# A nanobody against UPF0102 protein C809_02548, mutation by mutation

The surface that this nanobody covered on its target, UPF0102 protein C809_02548, consisted of a methionine-rich stretch of helix, the loop leading out of it, a loop bearing adjacent arginines, and the C-terminal tail. All structures and binding effects described here were computed rather than measured, so however plausible, they remain predictions.

Target sequence: MNTRKKGMEYERAAAGYLQRCGVRILEYNYRNRRGEIDLIGKDGEYTVFFEVKYRKDDKKGSPAQAVHFTKQKTICKVADYYRMMHGMGEFAAVRYDVVAIEGENITWYKNAFVHIYT

Starting nanobody sequence: EVQLVESGGGLVQPGRSLTLSCAASGFISDDDAMGWYRQAPGKQRELVAAIIDDLTNYADSVKGRFTISRDNAKNSIYLQMNSLRPEDTALYYCARGDHRSDYGYYDYWGQGTQVTVSS

Backbone model:
């Protein structure tokens, strides 16, 4: 099983977990020229941009440290495009979360990082 | 400073077509978000169509009937509106989000062009 196919399996597992927690999944692997976001969903009033991490990265510290600053910037830029393409207003409620997977354990870290303005 | 000027609105009968144009006074990048919004009396302004590079998105109510396009050589975007219905009656605005902005919303707006669909 190559790394891409295994990554898709983890993203599917994260989506299933989030759905059981009441999240409505809007997008899988949302991509544009600036980068990619693993999952996008609705959690209450929030539109949430999810990064899915597998065990190897989780061992490097806290959820925020598991998503390097460069990746956080990329996610925020892609999220800006999503917001514009879907007509979301300036003050729409958004959040950046991490779903960490270690074996069969799934941990959901809400507000893992804040929006980066560049 | 960028200015956006819409044209092509008018009074048309249901089932007919119109093409709206939006000319920008400054350079438009393929990476800029360009969009068409509309606002009917007493309603909130809503996104009708958006384009970034070759990617497009449409409101469900206009899918299959409206087409957004971009001509960067003319600093313009267009909205082809086919099979017009009375509920398409609104003031239509052109909007731009500069690709160098990191705010996630459109920051330049036109004055609007009126489209009225009535029998």
């Amino acid at each position: 099983m190559n790394t891409r196919k295994k990554g898709m399996e983890y993203e599917r597992a994260a989506a299933g977990y989030l759905q059981r927690c009441g999240v409505r999944i809007l997008e899988y692997n949302y991509r544009n020229r600036r980068g990619e976001i693993d999952l996008i969903g609705k959690d209450g009033e929030y539109t949430v941009f999810f990064e899915v991490k597998y065990r190897k990265d989780d061992k490097k510290g806290s959820p925020a440290q598991a998503v390097h600053f460069t990746k956080q910037k990329t996610i925020c830029k892609v999220a800006d495009y999503y917001r514009m393409m879907h007509g979301m207003g300036e003050f729409a409620a958004v959040r950046y979360d991490v779903v960490a997977i270690e074996g069969e354990n799934i941990t959901w870290y809400k507000n893992a990082f804040v929006h980066i303005y560049t | 400073e960028v200015q956006l000027v819409e044209s092509g609105g008018g009074l048309v009968q249901p089932g007919r077509s119109l093409t709206l144009s939006c000319a920008a006074s400054g350079f438009i990048s393929d990476d800029d978000a360009m969009g068409w919004y509309r606002q009917a009396p007493g309603k909130q302004r809503e996104l009708v169509a958006a384009i970034i590079d070759d990617l497009t998105n449409y409101a469900d109510s206009v899918k299959g009937r409206f087409t957004i396009s971009r001509d960067n050589a003319k600093n313009s975007i267009y909205l082809q509106m086919n099979s017009l219905r009375p509920e398409d009656t609104a003031l239509y605005y052109c909007a731009r989000g500069d690709h160098r902005s990191d705010y996630g919303y459109y920051d330049y707006w036109g004055q609007g062009t009126q489209v009225t669909v009535s029998s």

Numbering is sequential along each chain and follows no antibody scheme. At the start, the binder's A33 and Y106 lay against the target's M84, and its A50 and I52 against M85. Aspartates in CDR1 and CDR2 paired with the target's R33, while CDR3 reached the tail. Each trial was compared with the reference, the best design up to that point.

## Trial 1: N57S

With N57S in CDR2, predicted affinity fell. The asparagine had hydrogen-bonded to the backbone of the target's M85, and the serine variant could not be placed reliably on the target. Serine is also polar, but was probably too short to reach that backbone, and N57 stayed.

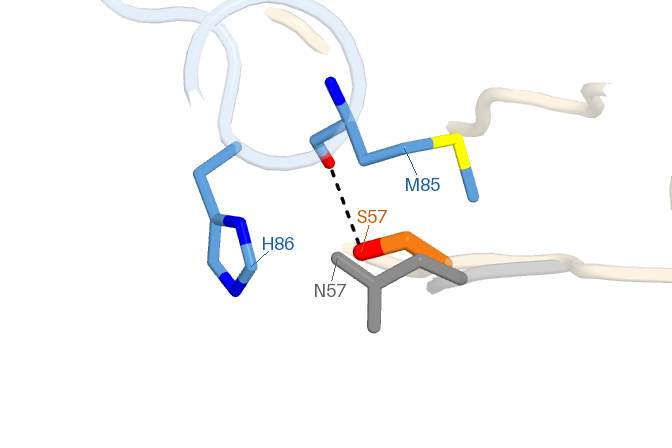
N57S beside the target's M85 and H86, with the old side chain in gray, the new one in orange and target residues in blue. Each close-up shows one of several predicted models, with close polar atoms joined by dashes; the text follows the consensus of the predictions, so the two can differ.

## Trial 2: D102G

The CDR3 mutation D102G ranked higher and became the reference. The aspartate had rested against the target's Y117 and T118, hydrogen-bonding to the latter's backbone and side chain. Glycine exchanged these contacts for a backbone hydrogen bond to the target's H115, perhaps because its flexibility let the loop settle more comfortably along the tail.

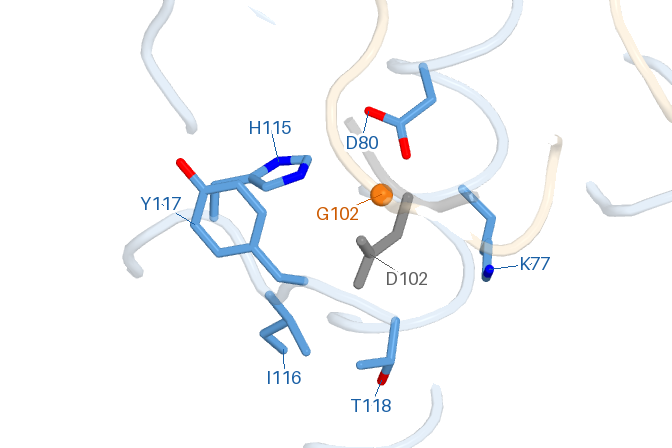
D102G with the target's K77, D80 and H115 through T118.

## Trial 3: G104D

G104D, also in CDR3, came out far behind in the prediction and was dropped. The glycine had only grazed the target's D80, R83, M84 and M88, and with aspartate no convincing complex emerged. Any side chain may be awkward so near the helix, and repulsion from the target's D80 could have added to the cost.

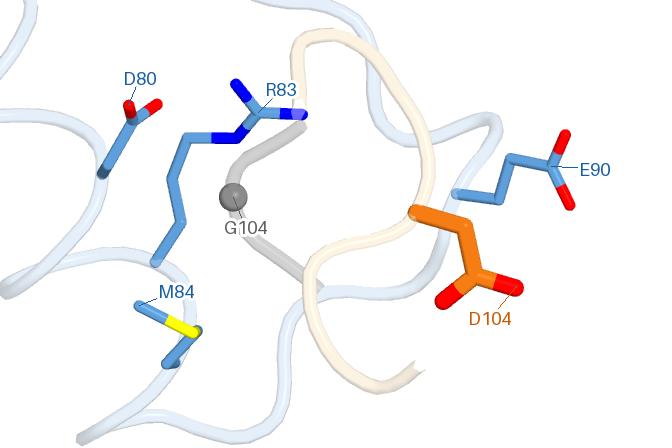
G104D laid onto the earlier design's pose, with the target's D80, R83, M84 and E90.

## Trial 4: A50I

Predicted affinity fell sharply with A50I in CDR2, so alanine was retained. Its methyl group had sat against the target's M85, whereas the variant had no dependable binding mode. Isoleucine suits methionine chemically, which suggested that the difficulty was a lack of room.

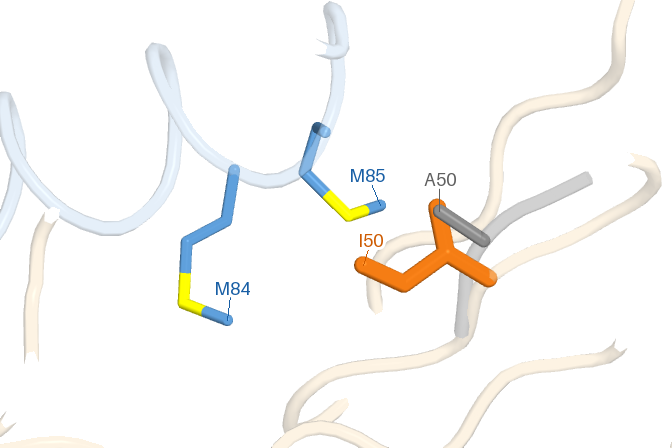
A50I next to the target's M84 and M85.

## Trial 5: D53P

D53P in CDR2 ranked about level with the reference and was not adopted. The aspartate had both leaned on the target's R33 and formed a salt bridge with it, while proline kept only the packing. The charge pair apparently added little net benefit, or proline's rigidity made up for its loss.

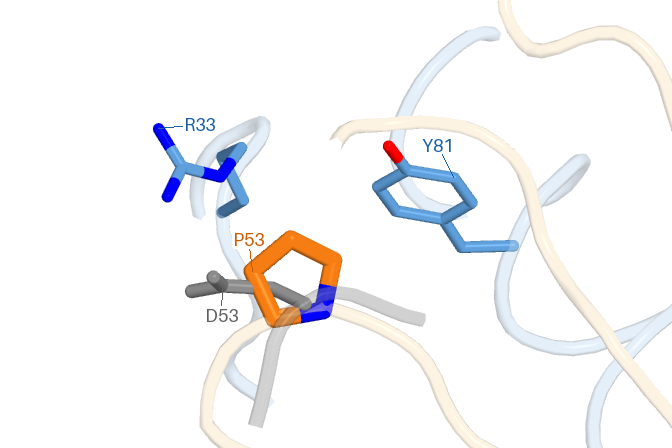
D53P with the target's R33 and Y81.

## Trial 6: G104W

The CDR3 variant G104W ranked lower, leaving the reference unchanged. Where glycine had hardly made contact, tryptophan pressed against the target's D80, R83 and E90. However, the binder's D31, G102 and Y103 lost their backbone hydrogen bonds to the target's Y81, H115 and R83, respectively. The ring seemed to find space only by disturbing the fit elsewhere.

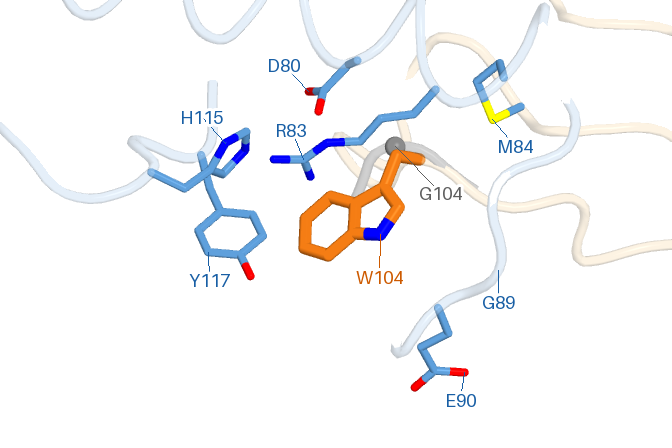
G104W among the target's D80, R83, M84, G89, E90, H115 and Y117.

## Trial 7: G97I

G97I, near the base of CDR3, sent predicted affinity steeply down and was discarded. Glycine had just brushed the target's M84, and the isoleucine variant found no well-defined position. A side chain that branches so close to the backbone may have crowded the methionine or distorted the loop.

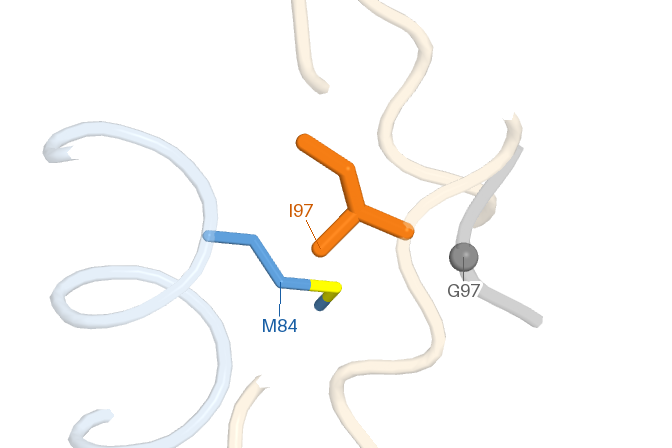
G97I superimposed on the earlier design's pose, beside the target's M84.

## Trial 8: G97N

With G97N, predicted affinity was essentially unchanged, and glycine remained in the reference. Asparagine made fuller contact with the target's M84, and the binder's Y105 gained a hydrogen bond to the target's E90. In exchange, the binder's G102 and Y103 lost their backbone bonds to the target's H115 and R83. The gains and losses appeared to cancel, and asparagine, which branches farther out, may have fitted more easily than isoleucine.

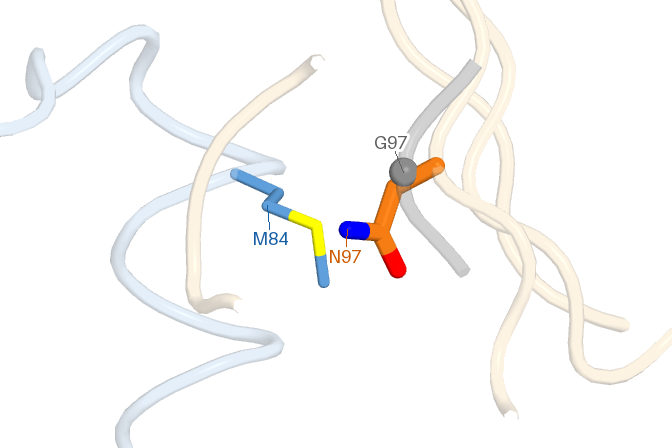
G97N and the target's M84.

## Trial 9: D53E

D53E came out even in the prediction, so the aspartate stayed. Glutamate reproduced both the packing and the salt bridge with the target's R33. Together with the proline result, this suggested a CDR2 position that was tolerant as long as it still lay against the arginine.

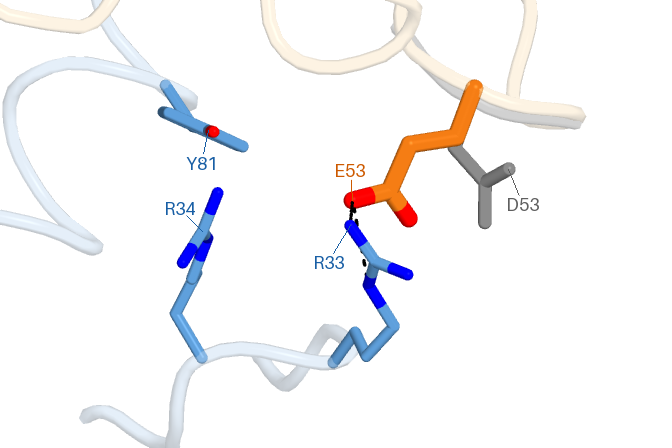
D53E near the target's R33, R34 and Y81.

## Trial 10: D31I

In CDR1, D31I ranked lower and was set aside. In the reference, the aspartate formed a salt bridge with the target's R34 and a backbone hydrogen bond to its Y81. Isoleucine held no consistent contact, although the binder's H99 now touched the target's M84. The likely cost was the loss of an acidic partner for the arginine loop.

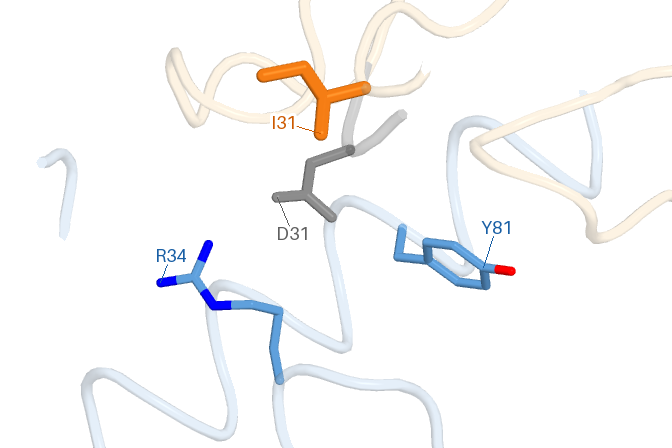
D31I with the target's R34 and Y81.

## Trial 11: G104L

G104L ranked far lower and was not kept. In place of glycine's light touch on the target's helix, the prediction gave no trustworthy arrangement of the two proteins. Since leucine is neutral, charge alone could not explain the sensitivity of this CDR3 site, and tight space or a backbone shape favoring glycine seemed more likely.

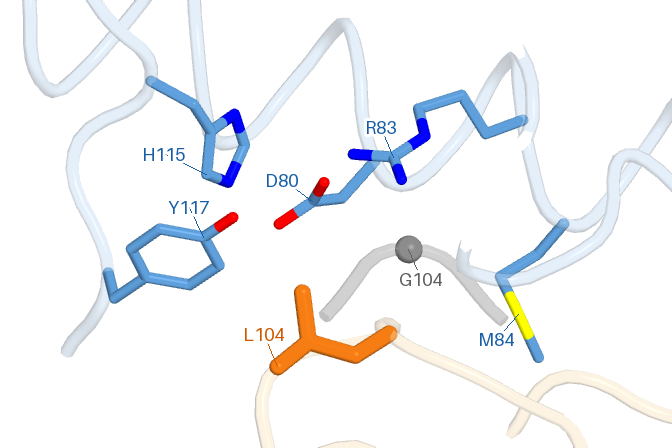
G104L amid the target's D80, R83, M84, H115 and Y117.

## Trial 12: H99L

Predicted affinity rose with H99L in CDR3, which joined D102G in the reference. Histidine had made a backbone hydrogen bond to the target's K77, whereas leucine nestled against its D80, Y81 and M84. The binder's D30 also gained a backbone bond to the target's R34, as the binder's D31 lost its own to Y81. Covering the tyrosine and methionine with a nonpolar side chain plausibly accounted for the gain.

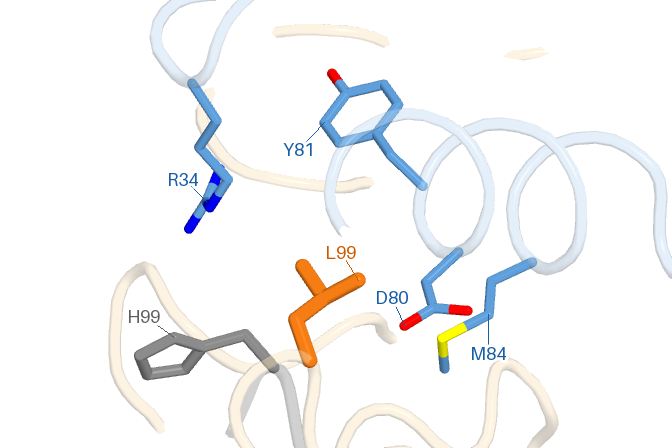
H99L with the target's R34, D80, Y81 and M84.

## Trial 13: Y106R

Y106R, late in CDR3, finished far behind in the prediction, and tyrosine was kept. It had both covered the target's M84 and hydrogen-bonded to that residue's backbone, while the arginine variant's placement was uncertain. A flexible, charged side chain was probably a poor substitute for a ring on this nonpolar patch.

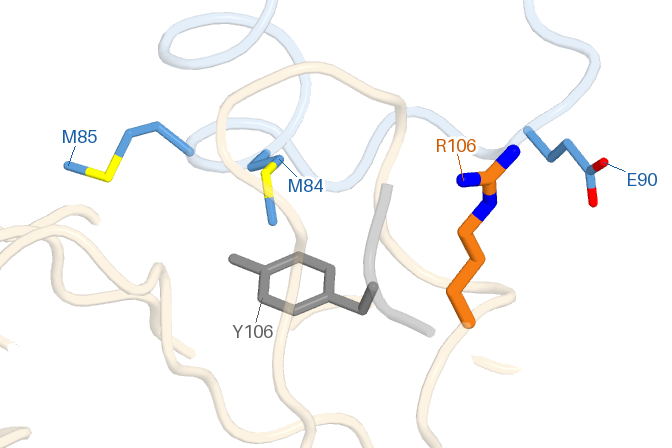
Y106R overlaid on the earlier design's pose, with the target's M84, M85 and E90.

## Trial 14: Y106T

Y106T brought a large fall in predicted affinity and was rejected. No reliable complex was modelled, and threonine, despite its hydroxyl, presumably could not span the distance to the backbone of the target's M84. Both mutations at this site pointed to the value of an aromatic ring with a polar tip.

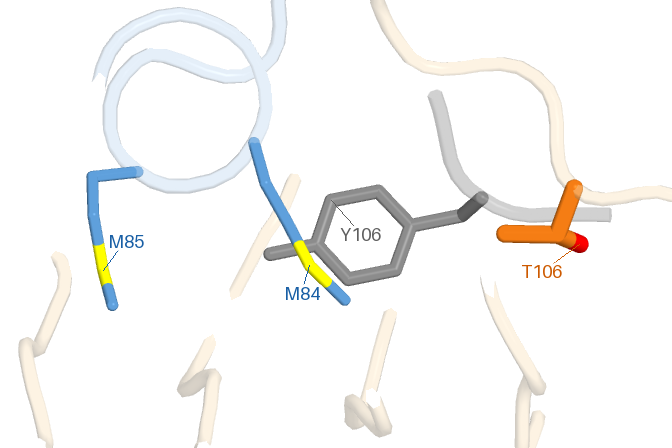
Y106T beside the target's M84 and M85.

## Trial 15: L55E

The CDR2 mutation L55E came out ahead in the prediction and was carried forward with D102G and H99L. Leucine had only skimmed the target's Y81 and M85, but glutamate formed a hydrogen bond with Y81. The binder also gained a salt bridge from D31 to the target's R33 and a backbone bond from R100 to the target's T118. A specific polar contact seemed to be worth more here than a loose hydrophobic one.

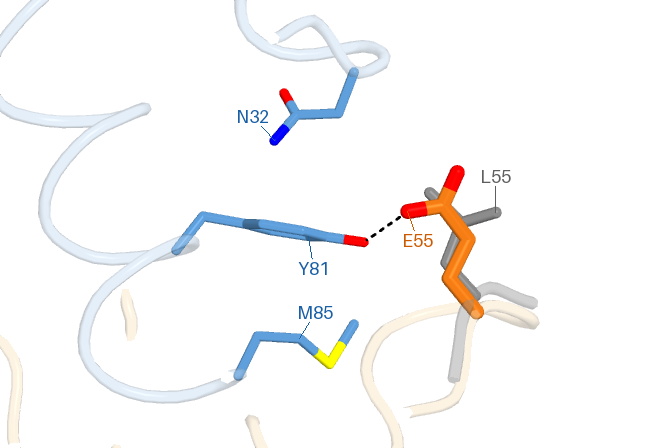
L55E near the target's N32, Y81 and M85.

## Trial 16: A50E

A50E ranked far below the reference, which kept its alanine. The small CDR2 side chain had fitted against the target's M85, and with glutamate the binder could not be confidently positioned. As with isoleucine, bulk was the probable cause, here perhaps compounded by burying a charge.

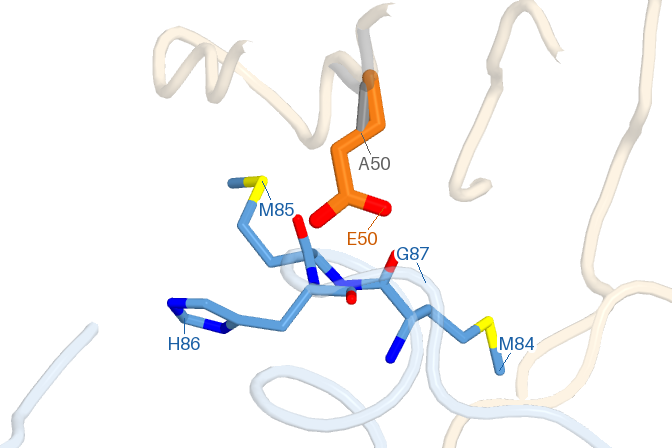
A50E laid onto the earlier design's pose, with the target's M84 through G87.

## Trial 17: D30E

D30E in CDR1 left predicted affinity about where it was and was not taken up. Both residues made the same backbone hydrogen bond to the target's R34, and a main-chain contact would be expected to depend little on side-chain length.

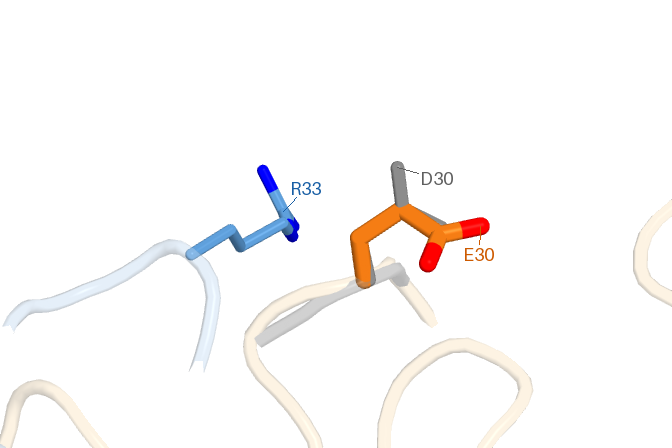
D30E and the target's R33.

## Trial 18: G104S

G104S came out behind in the prediction, so glycine stayed. Serine sat more firmly against the target's D80 and R83 and hydrogen-bonded to the arginine. Yet the binder's D30, R100 and G102 lost their backbone bonds to the target's R34, T118 and H115, respectively. Even a small side chain in this part of CDR3 appeared to unsettle the wider interface.

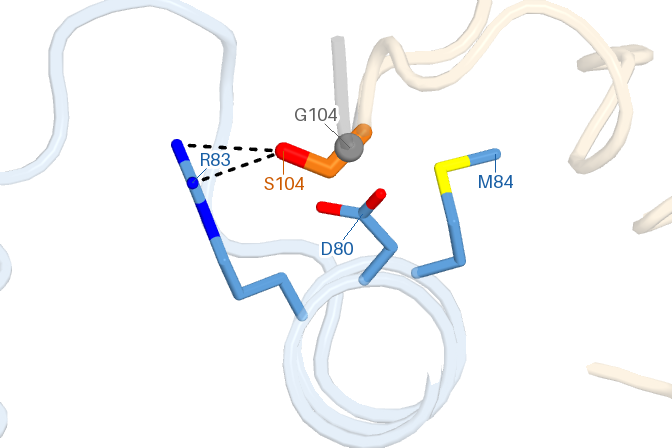
G104S with the target's D80, R83 and M84.

## The final design: L55E, H99L and D102G

The best design overall carried L55E, H99L and D102G. It ranked far higher than the start, and its interface was predicted with confidence.

Final nanobody sequence: EVQLVESGGGLVQPGRSLTLSCAASGFISDDDAMGWYRQAPGKQRELVAAIIDDETNYADSVKGRFTISRDNAKNSIYLQMNSLRPEDTALYYCARGDLRSGYGYYDYWGQGTQVTVSS

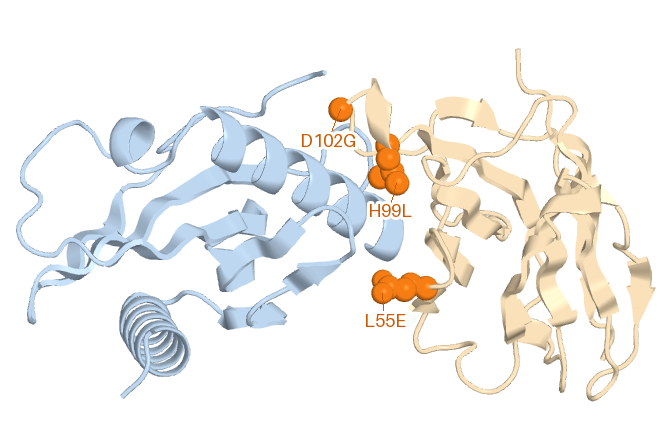
The whole final complex, with the target in pale blue, the binder in pale orange and the side chains that differ from the start as orange spheres.

## What this target wants from a binder

The predictions favored a close nonpolar cover over the target's Y81, M84 and M85, supplied by the binder's small A33 and A50, aliphatic I52 and L99, and aromatic Y106. Framework L47 extended it over the target's H86 and G87, although the binder's A33, L47 and I52 were never varied. Hydrogen bonds from the binder's N57 and Y106 to the methionine backbones, and from E55 to the target's Y81, accompanied this packing.

Around that core, the predictions favored an acidic residue at binder position 31, facing the target's R33 and R34, and glycines at 102 and 104, where CDR3 passed the tail and helix. Binder positions 30 and 53 tolerated the mutations tried, and 97 accepted asparagine but not isoleucine.

They disfavored enlarging the binder's A50, shortening N57, making D31 hydrophobic, removing the ring of Y106, and every side chain tried at 104, even those that made new contacts of their own.